# Redesigning a minibinder for the JIP1 PID domain

The target is the PID domain of human C-Jun-amino-terminal kinase-interacting protein 1 (JIP1).

Target sequence: SDWVDQFRVKFLGSVQVPYHKGNDVLCAAMQKIATTRRLTVHFNPPSSCVLEISVRGVKIGVKADDSQEAKGNKCSHFFQLKNISFCGYHPKNNKYFGFITKHPADHRFACHVFVSEDSTKALAESVGRAFQQFYKQFVE

Starting binder: SLLKEVIRKLEEKGYYHLPDEVIKELVDKFIKETGSYDLEEAVEWIDRRIRRVLKRNGQEDNN

In silico complex, binder last:
Amino acid sequence: SDWVDQFRVKFLGSVQVPYHKGNDVLCAAMQKIATTRRLTVHFNPPSSCVLEISVRGVKIGVKADDSQEAKGNKCSHFFQLKNISFCGYHPKNNKYFGFITKHPADHRFACHVFVSEDSTKALAESVGRAFQQFYKQFVE
Amino acid sequence: SLLKEVIRKLEEKGYYHLPDEVIKELVDKFIKETGSYDLEEAVEWIDRRIRRVLKRNGQEDNN
């Protein structure tokens, strides 16, 4: 079926990571971004965005009425499921969510980190459903 | 084992999106359908399935 789930979040940043999966990789990326942002928060406020989840991938979109937020950290990207290798929320603070992507042309990986005012468990579950539907196509 | 070698070969091809249990299922299906345990045949068989699914989803390898 064709479904799309949407989640309002704030994009905190992306960081290159040394491996394509694992909670330890995810948590280290989140810590690195949190540390970096404590130094610059007054100059680089997090961008409001909408994550759209479907079997095609994860779209990071700009919310309506955010032209004033277009500077610096505008998040307008699409990642195909074949290029997303891991996702999850932080086990000690479930308001932080992230996913790891592979660069299409090589074996470089990046982790993209988001925060929500609410738990990101529903967001993680939506991504999990997209992957389950995706995996089913390979084994049928 | 065949499974570990298949996983390694798929990573070499840039396929990082399939968990080990999904790859195991594909290897088991290959063996059941072909009767073969050949590594290169398994990798090619699985690669063809991956490419077919990705094409169906509007992703890479549109030829």

All structures and binding effects described here are model predictions, not experimental findings.

## Round 1: E12H/R56N

With the starting binder as the baseline, E12H/R56N leaves predicted affinity about the same. Binder Glu12, in helix 1, only grazes target His107, as does its replacement. Binder Arg56, in helix 3, gives up a marginal contact with target Gln137. Both positions seem too peripheral to matter much, and the starting binder remains the working design.

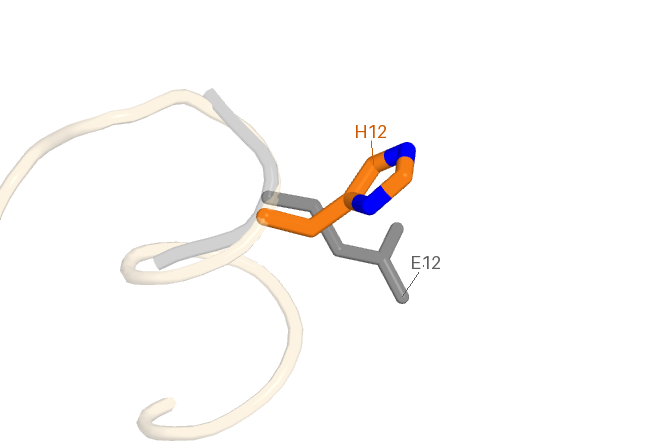
E12H, with the old side chain gray and the new one orange; target residues, blue in close-ups, are too distant to be drawn here. The close-ups each come from a single predicted structure, whose polar contacts are dashed; the description keeps to bonds found in a majority of the models.

## Round 2: Y16N/E60Y

If Y16N/E60Y is made, binding is expected to suffer. Binder Tyr16 sits in a loop, rests against target His20, Lys102, His107 and Phe109, and hydrogen-bonds to His107. The smaller asparagine retains only the Lys102 contact and makes a backbone hydrogen bond to His20. In the binder's tail, Tyr60 cannot replace the salt bridge from Glu60 to target Lys82. Either loss could be responsible, and neither substitution is kept.

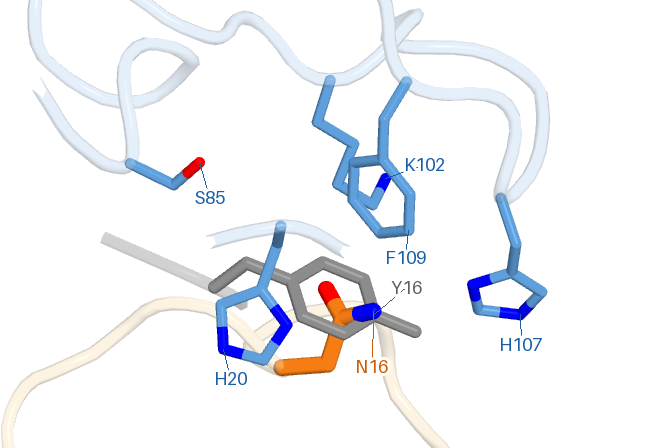
Y16N among target His20, Ser85, Lys102, His107 and Phe109.

## Round 3: G14Q/V53M

The G14Q/V53M variant is predicted to bind far less strongly. Its placement on the target is too uncertain for new contacts to be read. Binder Gly14 lies in a loop near target Lys102 and His107, while Val53, in helix 3, leans on target Gln137 and Phe138. The loop may need glycine's flexibility, or methionine may crowd the helix contact, but these are guesses. The working design stands.

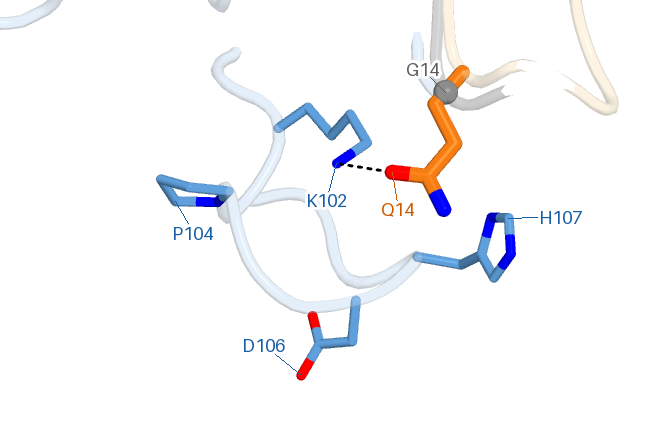
G14Q near target Lys102, Pro104, Asp106 and His107.

## Round 4: E25Q/Q59M

Against this target, E25Q/Q59M is modelled as a far better binder than the working design. In helix 2, binder Gln25 touches target Val139 just as glutamate does, but without the charge. In the tail, Gln59 contacts target Gln80 and hydrogen-bonds to the backbone of target Arg56. Met59 instead lies against target Arg56, Gln80, Lys82 and Phe134, with a backbone hydrogen bond to Lys82.

A flexible, nonpolar side chain plausibly suits this aromatic ring and the carbon stems of its polar neighbours, although the effects of the two substitutions cannot be separated. Both enter the working design.

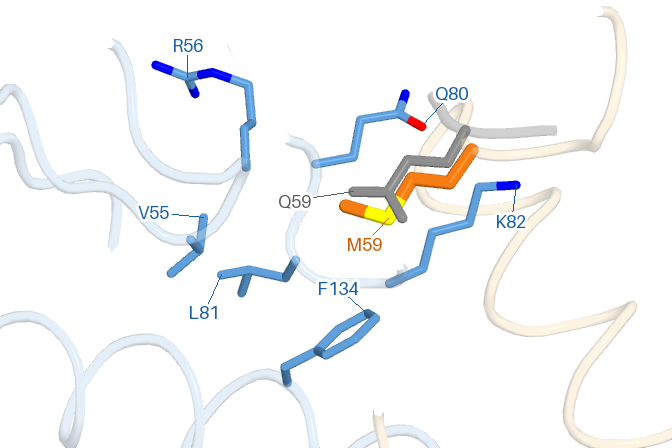
Q59M with nearby target residues, including Arg56, Gln80, Lys82 and Phe134.

## Round 5: Y16L/L18Y

Compared with the working design, Y16L/L18Y has a strongly negative computed effect on binding. Binder Leu16 still reaches target Lys102 and Phe109 but loses His20 and His107, hydrogen bond included. Tyr18, in the same binder loop, keeps leucine's contacts with target Tyr135 and Phe138. Between them, binder His17 shifts from target Lys82 and Phe134 toward His20, suggesting a wider disturbance of the loop. The pair is dropped.

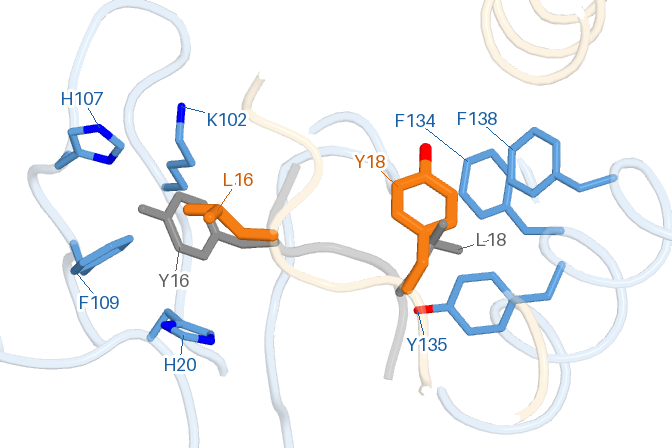
Y16L/L18Y with target His20, Lys102, His107, Phe109, Phe134, Tyr135 and Phe138.

## Round 6: E11T/K29Y

Relative to the working design, E11T/K29Y sharply lowers predicted affinity. Binder Glu11, in helix 1, brushes target His20 and His107, and threonine brushes only the latter. Replacing Lys29 in helix 2 removes a faint contact with target Val139.

These small changes do not explain so large a drop. The effect may be indirect, since binder Leu18 loses target Tyr135 and binder Asp20 loses a salt bridge with target Lys21. Neither substitution is retained.

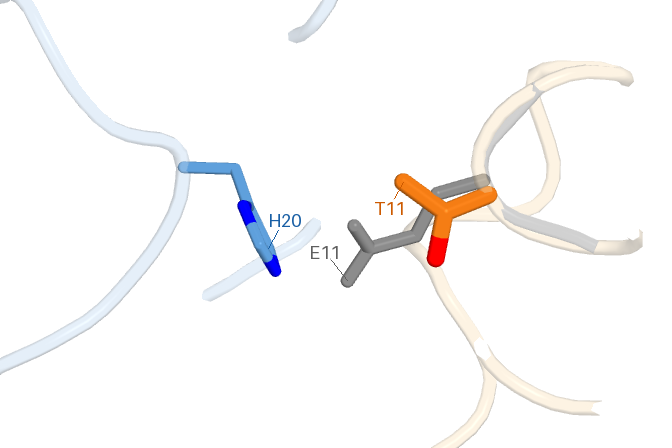
E11T beside target His20.

## Round 7: P19L/E60Q

Making P19L/E60Q is expected to weaken binding. Binder loop residue 19 contacts target Tyr135 as either proline or leucine, and Gln60 loses what is by now only a light touch on target Lys82. Elsewhere, binder Asp20 and Leu54 part from target Lys21 and Phe134, respectively. Proline's rigidity may help position the adjacent Asp20. The working design is unchanged.

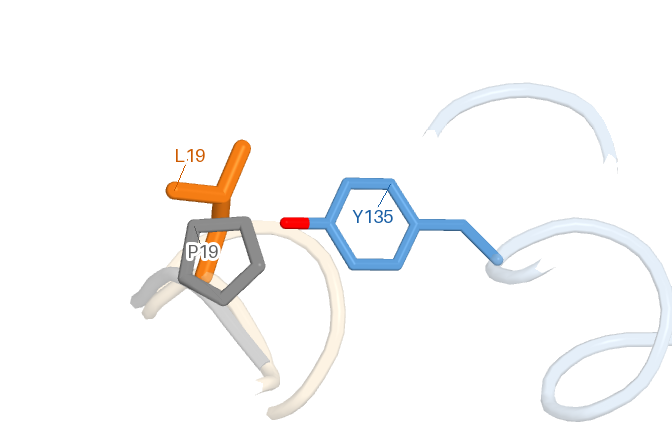
P19L beside target Tyr135.

## Round 8: L54Y/N57Y

The L54Y/N57Y variant is predicted to bind less strongly. Both positions lie in binder helix 3. Tyr54 keeps leucine's partners, target Lys82 and Phe134, while Tyr57 trades asparagine's hydrogen bond to target Gln137 for packing against Phe134 and Gln137. Binder Met59 loses its backbone hydrogen bond to target Lys82, and binder Asp20 its salt bridge. Two bulky rings may be more than this patch comfortably accepts, and both are set aside.

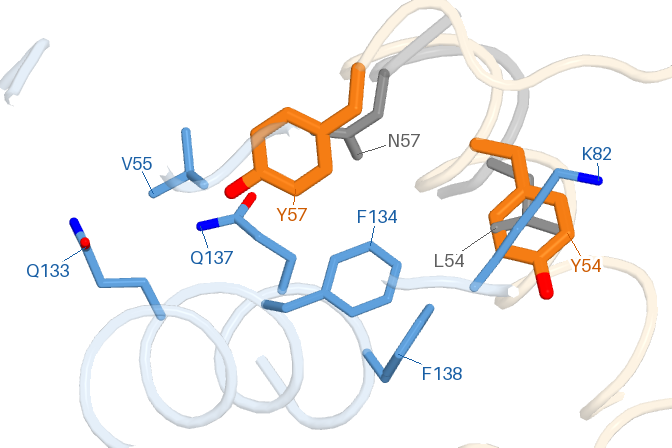
L54Y/N57Y with nearby target residues, including Lys82, Phe134, Gln137 and Phe138.

## Round 9: Y16T/L26Y

For this target, Y16T/L26Y is modelled as a far worse binder than the working design. Binder Thr16 keeps target His20 and Phe109 but loses Lys102 and His107. In helix 2, Tyr26 retains leucine's contact with target Phe138 and hydrogen-bonds to its backbone, but lets go of Val139. Binder Leu18 and Val22 also lose target Tyr135.

The pair is discarded. Three different replacements of binder Tyr16 now accompany predicted losses, suggesting that its ring and hydroxyl matter, though none is tested alone.

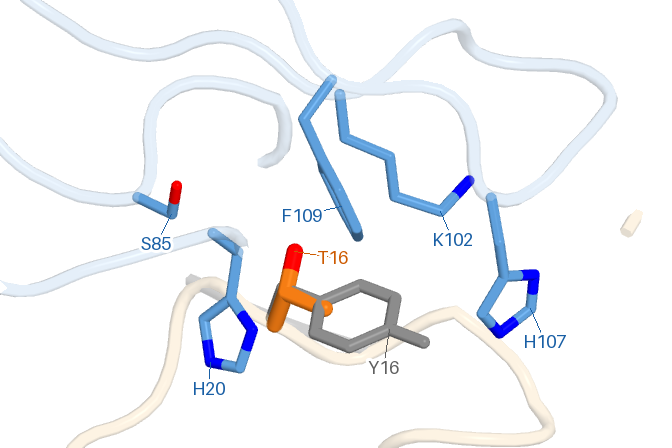
Y16T among target His20, Ser85, Lys102, His107 and Phe109.

## Round 10: H17A/V22I

Set against the working design, H17A/V22I leaves computed binding roughly flat. Binder His17 contacts target Lys82, Phe134 and Phe138 and hydrogen-bonds to the Lys82 backbone. Alanine loses that bond and both rings, but touches target Lys82 and Ser85 and makes a backbone hydrogen bond to Tyr135, which may compensate. In helix 2, Ile22 preserves valine's contact with target Tyr135. Neither substitution is carried forward.

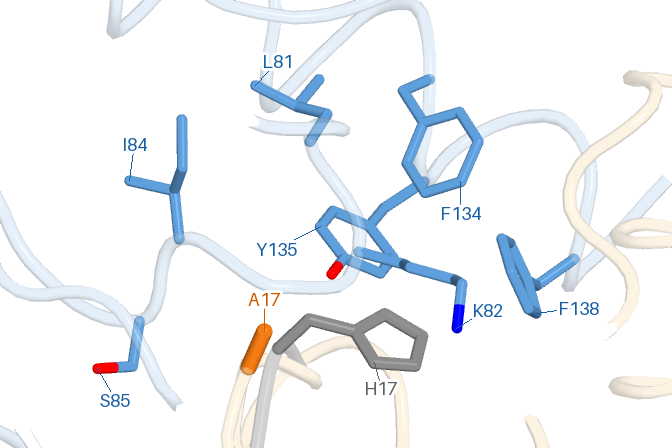
H17A with nearby target residues, including Lys82, Ser85, Phe134, Tyr135 and Phe138.

## Round 11: H17F/M59L

With the working design as the baseline, H17F/M59L slightly raises predicted affinity. Binder Phe17 keeps histidine's contacts with target Lys82, Phe134 and Phe138, without the hydrogen bond. Binder Leu59 retains target Gln80, Lys82 and Phe134 but loses the Arg56 contact and the backbone bond to Lys82. A less polar ring beside two target phenylalanines may just outweigh these losses. Both substitutions join the working design.

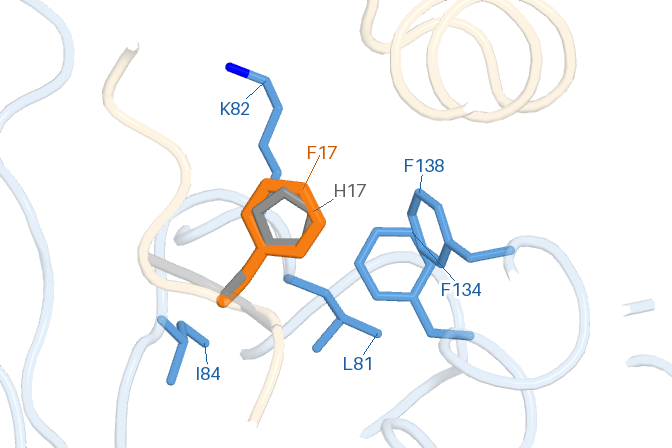
H17F among target Leu81, Lys82, Ile84, Phe134 and Phe138.

## Round 12: L59M/E60P

If L59M/E60P is made, binding is expected to improve. Binder Met59 recovers target Arg56 and the backbone hydrogen bond to Lys82. Where binder Glu60 has no stable partner, Pro60 makes its own backbone hydrogen bond to target Lys82, and binder Gly58 gains one to target Gln80. Proline restricts the backbone and may hold the tail in a shape suited to these bonds. This becomes the working design.

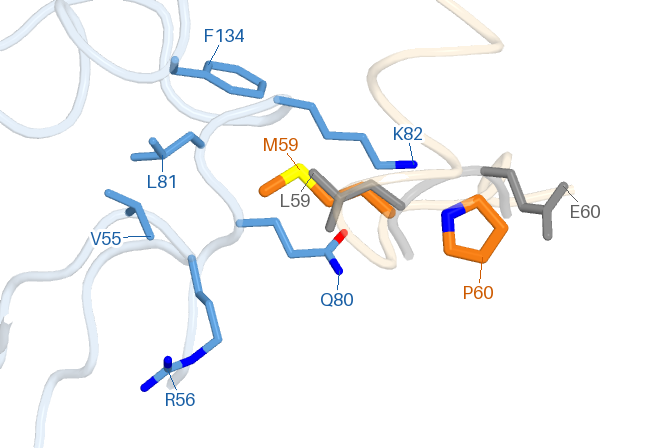
L59M/E60P with target Val55, Arg56, Gln80, Leu81, Lys82 and Phe134.

## Round 13: M59E/N62R

The M59E/N62R variant is predicted to bind about as strongly as the working design. Of methionine's partners, binder Glu59 keeps only target Gln80, to which it hydrogen-bonds. Further along the tail, Arg62 loses asparagine's glancing contact with target Lys82. The contacts do not explain why losing so much packing costs so little, but methionine appears dispensable in this setting. The working design stays as it is.

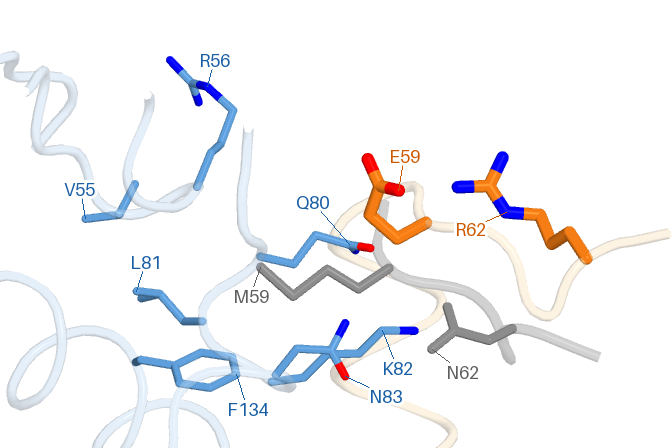
M59E/N62R with nearby target residues, including Arg56, Gln80, Lys82 and Phe134.

## Round 14: F17V/M59D

Toward this target, F17V/M59D is modelled as a far poorer binder than the working design. Binder Val17 keeps target Lys82 and Phe134 but no longer reaches Phe138. Binder Asp59 replaces methionine's packing with only a hydrogen bond to target Gln80, and binder Asp20 loses its salt bridge. Since Ala17 and Glu59 are tolerated in other pairs, small size or negative charge alone is an unlikely explanation. Valine's branching, aspartate's short reach or their combination may be responsible. The pair is not kept.

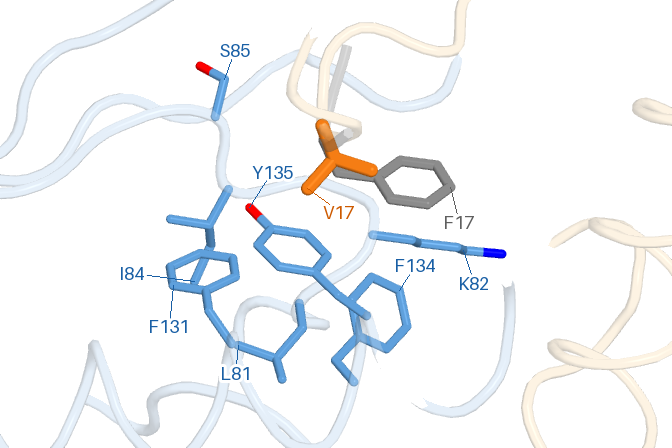
F17V with nearby target residues, including Lys82, Phe131, Phe134 and Tyr135.

## The final design and what the target favors

The best design overall comes from round 12. It carries H17F/E25Q/Q59M/E60P and is predicted to bind far better than the starting binder.

Final binder: SLLKEVIRKLEEKGYYFLPDEVIKQLVDKFIKETGSYDLEEAVEWIDRRIRRVLKRNGMPDNN

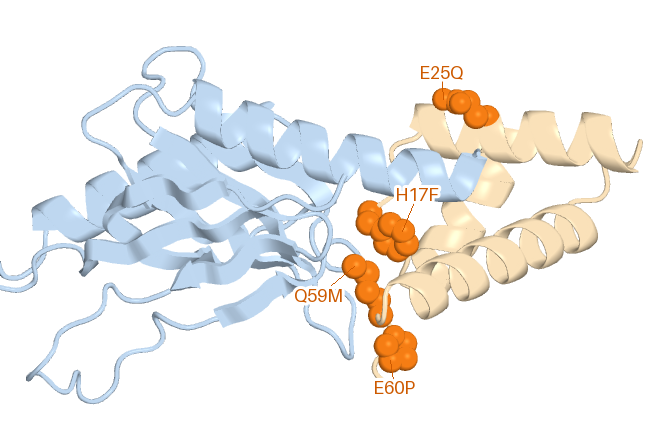
The final complex, with the target pale blue, the binder pale orange and the side chains changed by H17F/E25Q/Q59M/E60P as orange spheres.

The predictions favor tyrosine at binder position 16, where it spans target His20, Lys102, His107 and Phe109. They also favor nonpolar cover for the target helix bearing Phe134, Tyr135, Phe138 and Val139, supplied by binder Phe17, Leu18, Pro19, Val22, Leu26, Ile50, Val53 and Leu54. The preference for phenylalanine at 17 appears modest. Around this core, binder Asp20 pairs with target Lys21, while binder Arg49 and Asn57 hydrogen-bond to the target's Phe138 backbone and Gln137, respectively.

In the binder's tail, the favored arrangement is Met59 followed by Pro60, with backbone hydrogen bonds to target Lys82, although glutamate at 59 is tolerated alongside Arg62. Neutral Gln25 in helix 2 accompanies the largest predicted gain.

The predictions disfavor smaller residues at binder position 16, new tyrosines at 18, 26, 29, 54, 57 or 60, replacement of Gly14 or Pro19, and Val17 combined with Asp59. Every substitution comes paired with another, so these cautions are firmer for the pairs than for any single residue.